Biochemist: The surface this nanobody covers is a patch of strands, loops and a little helix on a DUF7683 domain-containing protein from Pseudomonas.

The target is: MKHKIMGVVDGDDFATYETTLGIDGEALAKIMNWSQKEDHLYDYELSAAQIEALEKACSIELPRNLLLFLTSSN

The starting nanobody is: EVQLVESGGGLVQPGGSLRLSCAASGFTFVFRGMSWVRQAPGKGLEWIGRILISGMTAYNPSLQSLVTISRDNSKNTLYLQMNSLRAEDTATYYCARANWKKPGGMDYWGQGTTVTVSS

Backbone model:
Amino acid sequence: MKHKIMGVVDGDDFATYETTLGIDGEALAKIMNWSQKEDHLYDYELSAAQIEALEKACSIELPRNLLLFLTSSN
Amino acid sequence: EVQLVESGGGLVQPGGSLRLSCAASGFTFVFRGMSWVRQAPGKGLEWIGRILISGMTAYNPSLQSLVTISRDNSKNTLYLQMNSLRAEDTATYYCARANWKKPGGMDYWGQGTTVTVSS
Repeated sequence: MKHKIMGVVDGDDFATYETTLGIDGEALAKIMNWSQKEDHLYDYELSAAQIEALEKACSIELPRNLLLFLTSSN
Repeated sequence: EVQLVESGGGLVQPGGSLRLSCAASGFTFVFRGMSWVRQAPGKGLEWIGRILISGMTAYNPSLQSLVTISRDNSKNTLYLQMNSLRAEDTATYYCARANWKKPGGMDYWGQGTTVTVSS
């Protein structure tokens, strides 16, 4: 299971930011407040709290000037 | 001016296959998840499945063996491949745009394309 963050400037047609998260599924599920197996089968716009938690969990910096989305794949 | 236009519906014999298309415009298609939903005559809406921004898919378990959702981001087009069609698959098929804020929600719908499965 791969988890990516995609970032776009509001109104743009393409991603200006992309990163793959190095995070285990349980830690991610906790940050996203997932309670069901199928919860990873959605795209999510990230809240400020979720962005902060992901930065800490993954030791990365995420841009705050973009709309950030979490998407998952096999 | 979000537009979703389904096409490819028609009459098909039982056991046949059909691919539906949904042409999208007026938004950044590549950064939106998309869904297919159908409505049989006199019945309620039945969710078929979704495709995420990543290209990963999730399906209604009762339809999973019959359908495949795909997308071509270069053409702003969503596809629904249907196989082994039966009379019960007769319905109007809609594409819909996923709501970023509400998992499982849909905020824009197409007009639909009609599929009739009959001998």

How do they meet?

Structural biologist: The binder's CDR1 loop lies by target Met6, Val8 and Asp12, CDR2 covers target Leu41 to Asp43 and Thr71, and CDR3 reaches target Glu45 and Phe69. All structures and outcomes here are computed predictions, untested by experiment. Each step mutates the template, meaning the best design so far.

Biochemist: Would M56D bind more weakly than the template, or more strongly?

Structural biologist: More weakly, by prediction. Met56 in CDR2 rests against target Met1, His40, Leu41, Ser73 and Asn74. The variant has no reliable pose, but a short, charged aspartate plausibly replaces that packing poorly.

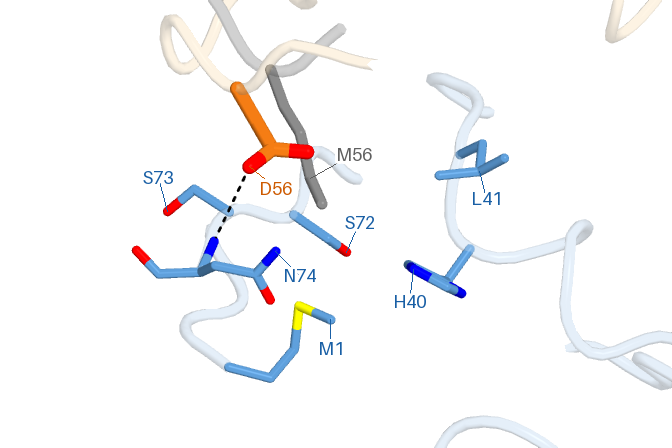
M56D near target Met1, His40, Leu41 and Ser73, with the old side chain gray, the new one orange and target residues blue. In every panel, a dashed line is a polar contact in that particular model; the text counts only contacts that most of the models share.

Biochemist: Is L52Y+P103Y predicted to strengthen or weaken binding?

Structural biologist: To weaken it greatly. Binder Leu52 sits against target Leu41, Tyr42 and Asp43, and Pro103 in CDR3 against target Tyr42 and Tyr44. The new rings cannot be placed confidently, and either could be responsible.

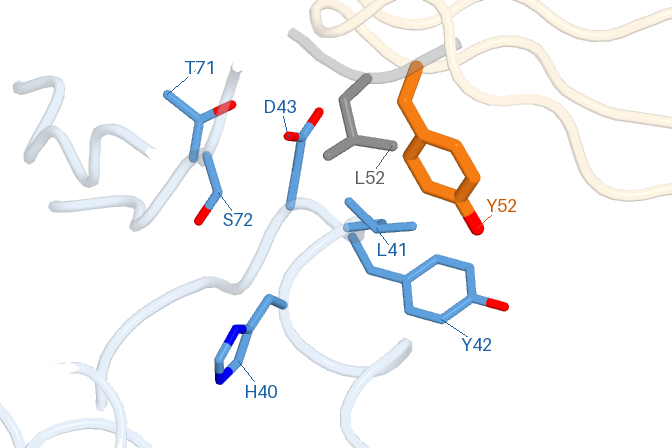
L52Y beside target Leu41, Tyr42 and Asp43.

Biochemist: Is S54T+W100Y likely to make the binder stickier?

Structural biologist: No, it is predicted to be far less sticky. Binder Ser54 hydrogen-bonds to target Thr71 and Ser72, while Trp100 in CDR3 meets target Phe69. Both mutations look conservative, and without a dependable pose the drop is unexplained.

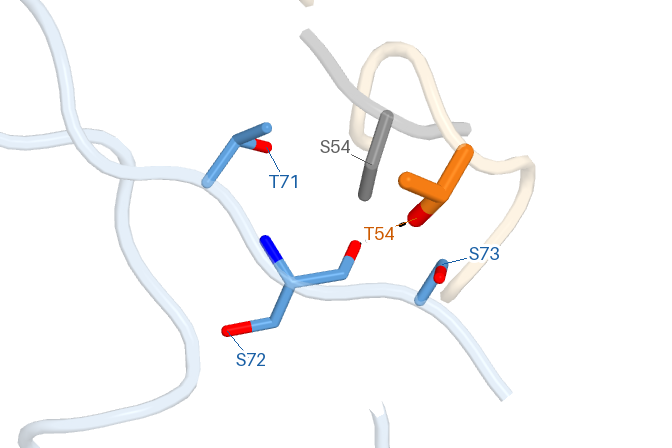
S54T beside target Thr71, Ser72 and Ser73.

Biochemist: Would M56S+G104Y bind more weakly or more strongly?

Structural biologist: Much more weakly, the prediction says, and its pose is uncertain. Serine probably gives up methionine's packing, and tyrosine may crowd the spot where binder Gly104 grazes target Tyr42. Their effects cannot be separated.

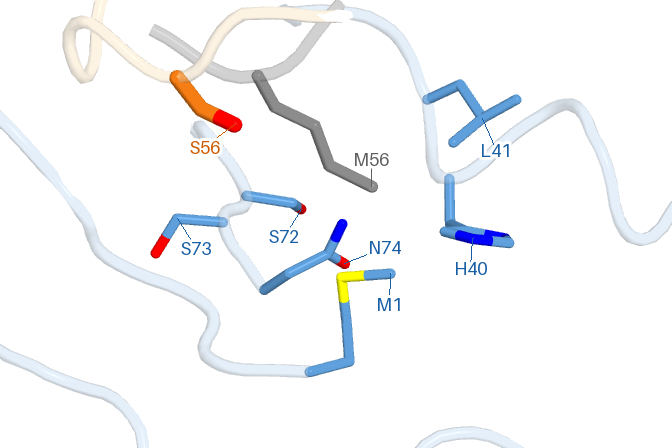
M56S near target His40, Leu41 and Ser73.

Biochemist: Is R50M expected to strengthen or weaken binding?

Structural biologist: To weaken it. Arg50 in CDR2 hydrogen-bonds to the target's Leu41 backbone and to Tyr42, which it also lies against. The new contacts are unclear, but methionine's side chain cannot donate such bonds.

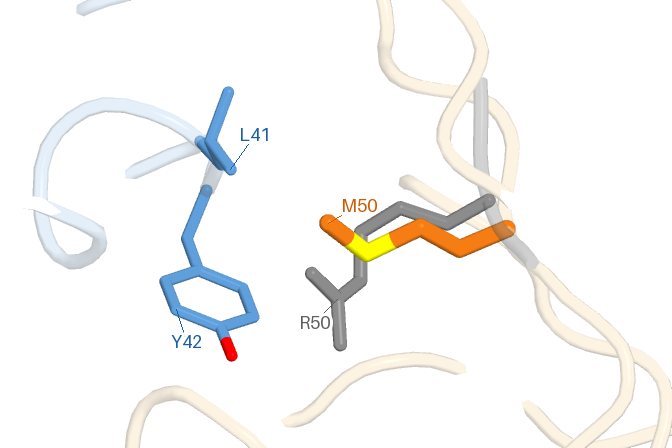
R50M beside target Leu41 and Tyr42.

Biochemist: Is T28Y+I53N likely to be stickier?

Structural biologist: No, far less sticky in the prediction, with no trustworthy pose. Thr28 in CDR1 hydrogen-bonds to the target's Asp12 backbone, and binder Ile53 nestles against target Asp43 and Thr71. Displacing the hydroxyl or losing the nonpolar packing could each hurt.

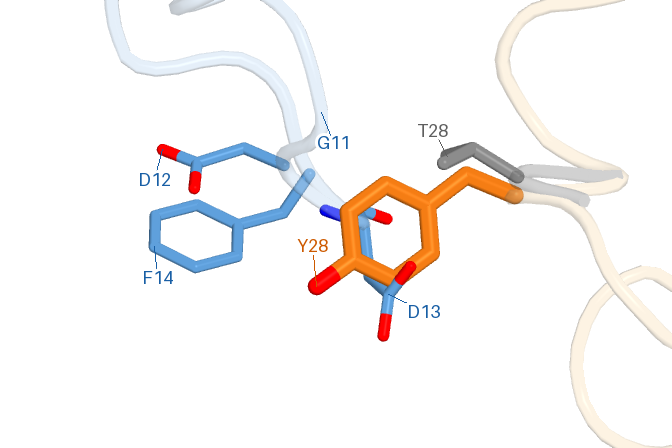
T28Y, laid onto the template's pose, near target Asp12 and Asp13.

Biochemist: Would L52Y alone bind more weakly or more strongly?

Structural biologist: Far more weakly, as computed, so it does harm even without P103Y. The pose is again unresolved. I infer that the ring is too bulky for leucine's place against target Leu41, Tyr42 and Asp43.

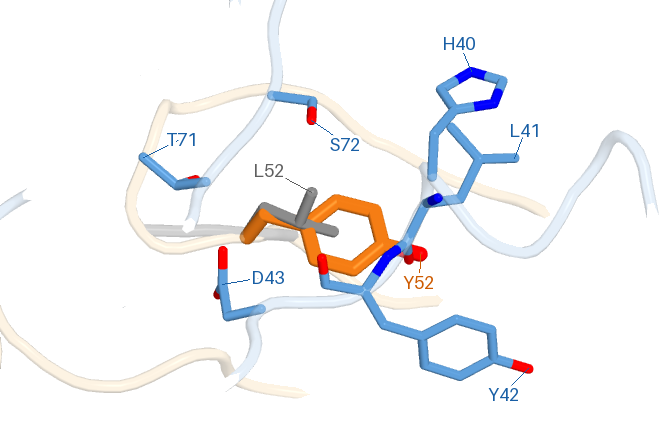
L52Y, laid onto the template's pose, beside target Leu41, Tyr42 and Asp43.

Biochemist: Is A58V predicted to strengthen or weaken binding?

Structural biologist: To strengthen it, so it enters the template. Alanine and valine at this CDR2 position both touch target Leu41, and the larger valine may cover it better. Elsewhere, binder Trp100 gains contact with target Glu45, and binder Met56 leaves target Met1.

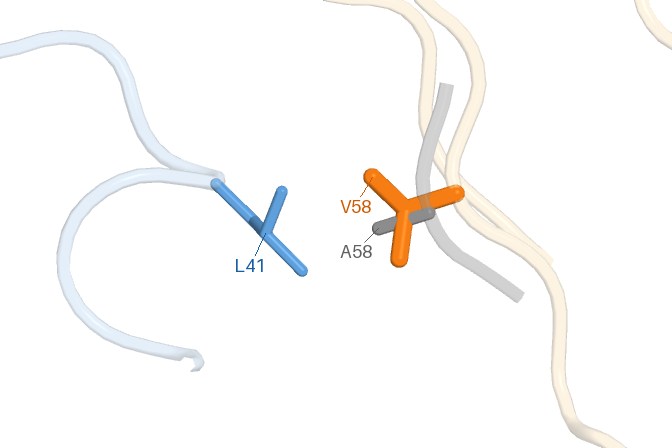
A58V beside target Leu41.

Biochemist: Is F31L+S54L likely to make that template stickier?

Structural biologist: No, it is modelled as less sticky. Phe31 in CDR1 spans target Met6, Val8, Phe14 and Ala15, whereas leucine reaches only Val8. Binder Leu54 touches target Lys4 and Thr71 but loses serine's hydrogen bonds. Either loss could matter.

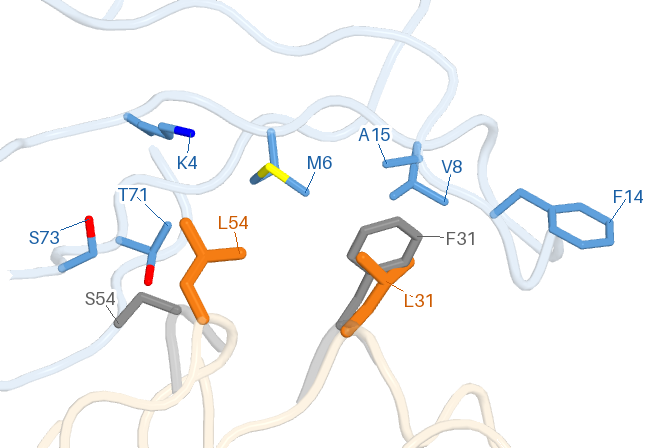
F31L+S54L near target Lys4, Met6, Val8, Phe14 and Thr71.

Biochemist: Would V30R bind more weakly or more strongly?

Structural biologist: Weaker binding is predicted. Val30 in CDR1 only brushes target Asp13, and arginine finds no lasting partner despite that nearby negative charge. The contacts don't explain the decline.

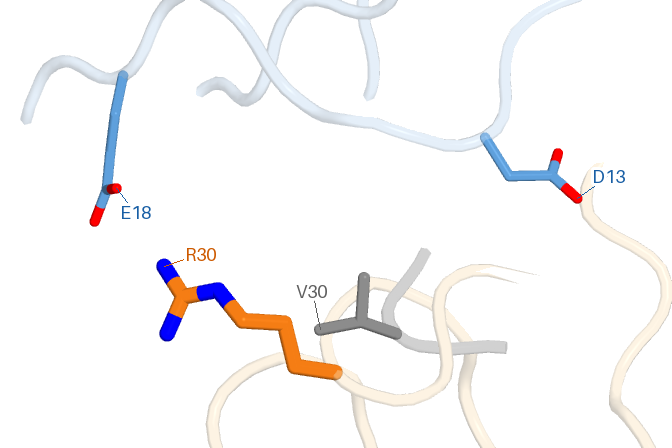
V30R with target Asp13 and Glu18.

Biochemist: Is F31M+W100G predicted to strengthen or weaken binding?

Structural biologist: To strengthen it, and both are carried forward. Binder Met31 keeps target Met6, Val8 and Ala15, and trades Phe14 for Gly7 and Phe69. Binder Gly100 gives up tryptophan's packing against target Glu45 and Phe69 for a backbone-to-backbone hydrogen bond with Glu45. Flexible methionine may suit this nonpolar patch while glycine lets CDR3 approach, but neither earns the credit alone.

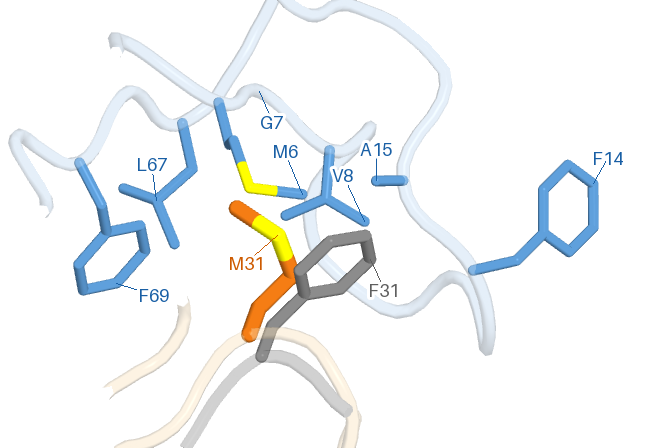
F31M beside target Met6, Gly7, Val8 and Phe69.

Biochemist: Is A98E likely to make the binder stickier?

Structural biologist: Yes, by prediction, and it joins the template. Ala98 in CDR3 has no stable target contact, and glutamate only skims target Tyr42. However, the backbone of binder Gly33 gains a hydrogen bond to target Asp43, so the benefit may come indirectly, through loop shape.

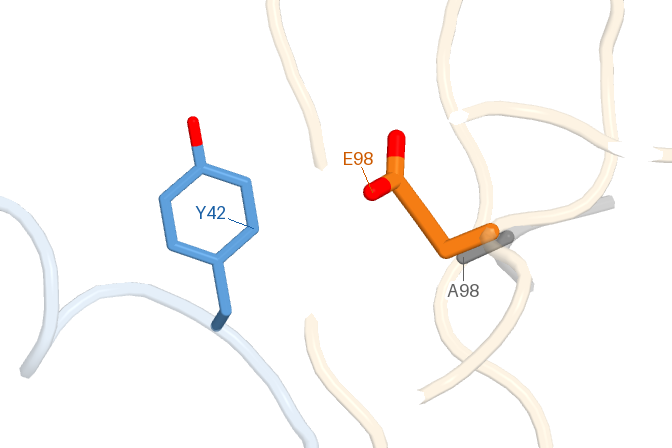
A98E near target Tyr42.

Biochemist: Would L52I bind more weakly or more strongly?

Structural biologist: More weakly, as modelled. Isoleucine keeps leucine's contacts with target Leu41, Tyr42 and Asp43, but binder Met56 loses target Ser72. Branching closer to the backbone may nudge CDR2. Given the tyrosine result too, this site seems sensitive to shape.

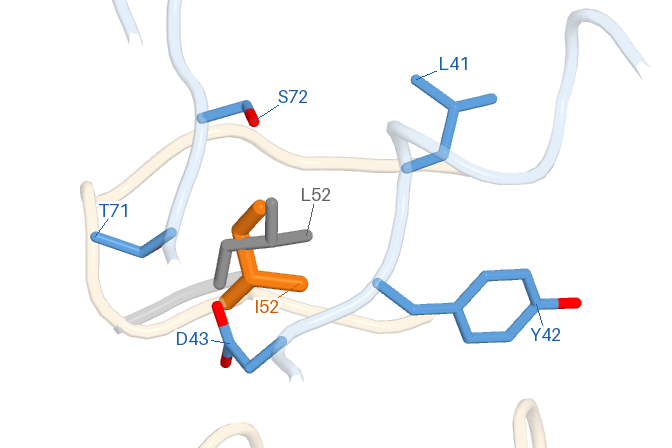
L52I with target Leu41, Tyr42, Asp43 and Ser72.

Biochemist: Is K102H expected to strengthen or weaken binding?

Structural biologist: Neither; predicted binding stays about the same, and the template keeps lysine. Lys102 in CDR3 lies along target Trp34 and Tyr44, while histidine makes no persistent contact. That packing apparently contributes little.

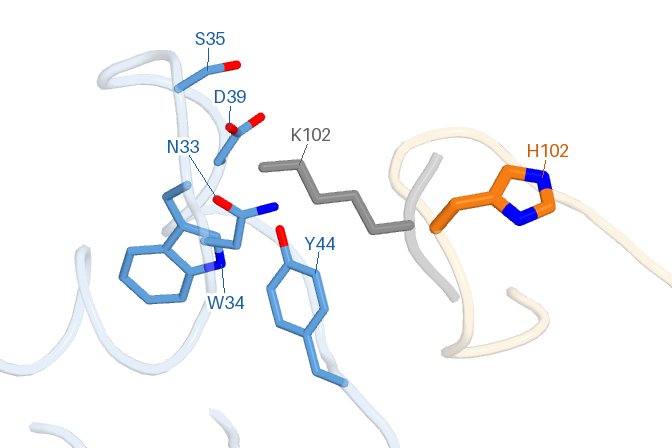
K102H near target Trp34 and Tyr44.

Biochemist: Is G100M likely to be stickier?

Structural biologist: No, it is computed to be less sticky. Methionine gains packing against target Asp43, Tyr44 and Phe69 but loses the backbone bond to Glu45. Binder Gly33 also loses its bond to target Asp43, and binder Met31 leaves target Gly7. A large side chain here may hold the backbones apart.

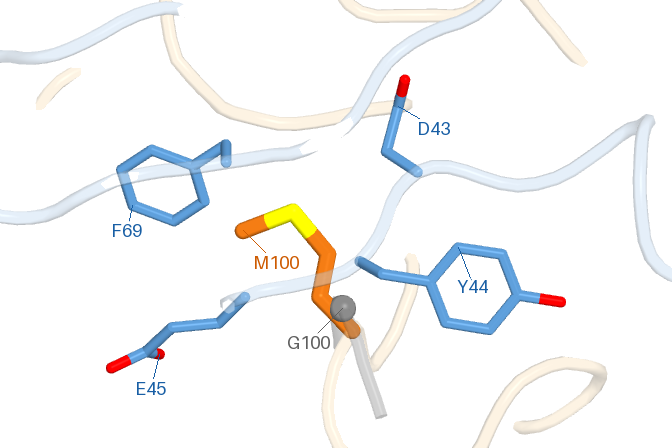
G100M beside target Asp43, Tyr44, Glu45 and Phe69.

Biochemist: Would R50H+L52I bind more weakly or more strongly?

Structural biologist: Far more weakly, by prediction. Binder His50 keeps the bond to the target's Leu41 backbone but not the one to Tyr42. Binder Ile52 loses target Leu41, and binder Met56 loses target Ser72 and Ser73. L52I alone costs less, suggesting that histidine adds to the damage.

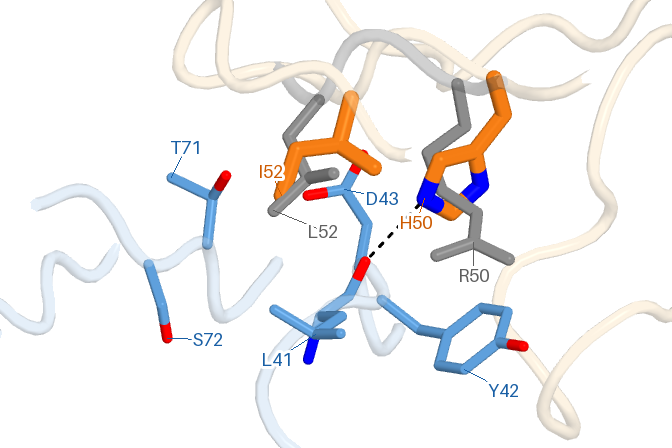
R50H+L52I beside target Leu41, Tyr42 and Asp43.

Biochemist: Is R50I predicted to strengthen or weaken binding?

Structural biologist: To weaken it sharply. Isoleucine still touches target Tyr42 but makes neither of arginine's hydrogen bonds, and binder Ile53 and Met56 lose target Thr71 and Leu41, respectively. Together with methionine and histidine, this suggests the site needs both reach and hydrogen-bond donors.

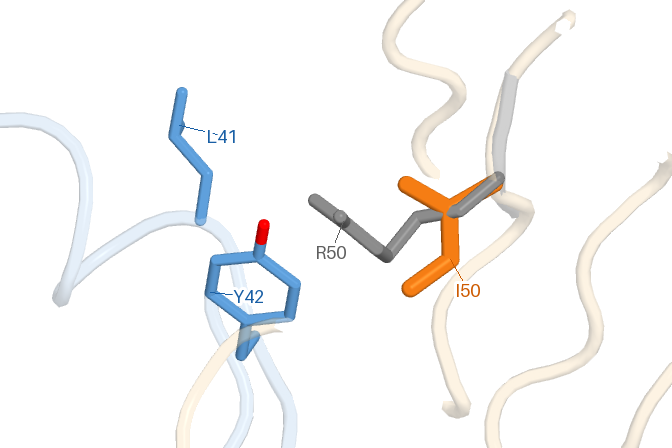
R50I beside target Leu41 and Tyr42.

Biochemist: Which design comes out best overall?

Structural biologist: The one carrying F31M+A58V+A98E+W100G, which is predicted to bind far better than the start.

Its sequence is: EVQLVESGGGLVQPGGSLRLSCAASGFTFVMRGMSWVRQAPGKGLEWIGRILISGMTVYNPSLQSLVTISRDNSKNTLYLQMNSLRAEDTATYYCARENGKKPGGMDYWGQGTTVTVSS

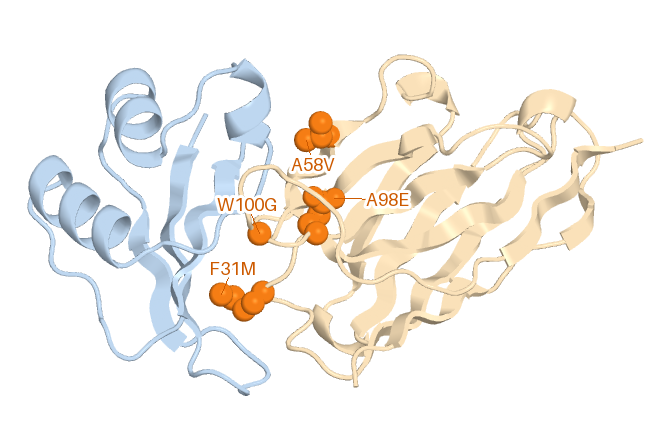
The whole final complex, with the target pale blue, the binder pale orange and side chains that differ from the start as orange spheres.

Biochemist: So what does this target want from a binder?

Structural biologist: The predictions favor a closely fitted CDR2 around target Leu41, Tyr42 and Asp43, with binder Arg50 supplying hydrogen bonds and Leu52, Met56 and Val58 supplying nonpolar packing. Binder Thr28, Ile53 and Ser54 also make hydrogen bonds and look worth keeping, though they are only mutated in pairs.

They also favor binder Met31 on the target's Met6, Val8 and Phe69 patch, together with Gly100, whose backbone meets target Glu45. Binder Glu98 helps, perhaps indirectly. Binder Lys101 forms a salt bridge with target Glu45, although no step tests its worth.

They disfavor replacing the binder's Arg50, or putting tyrosine or isoleucine at 52, aspartate at 56, arginine at 30 or bulk at 100. On this surface, extra packing seems a poor trade when it costs hydrogen bonds.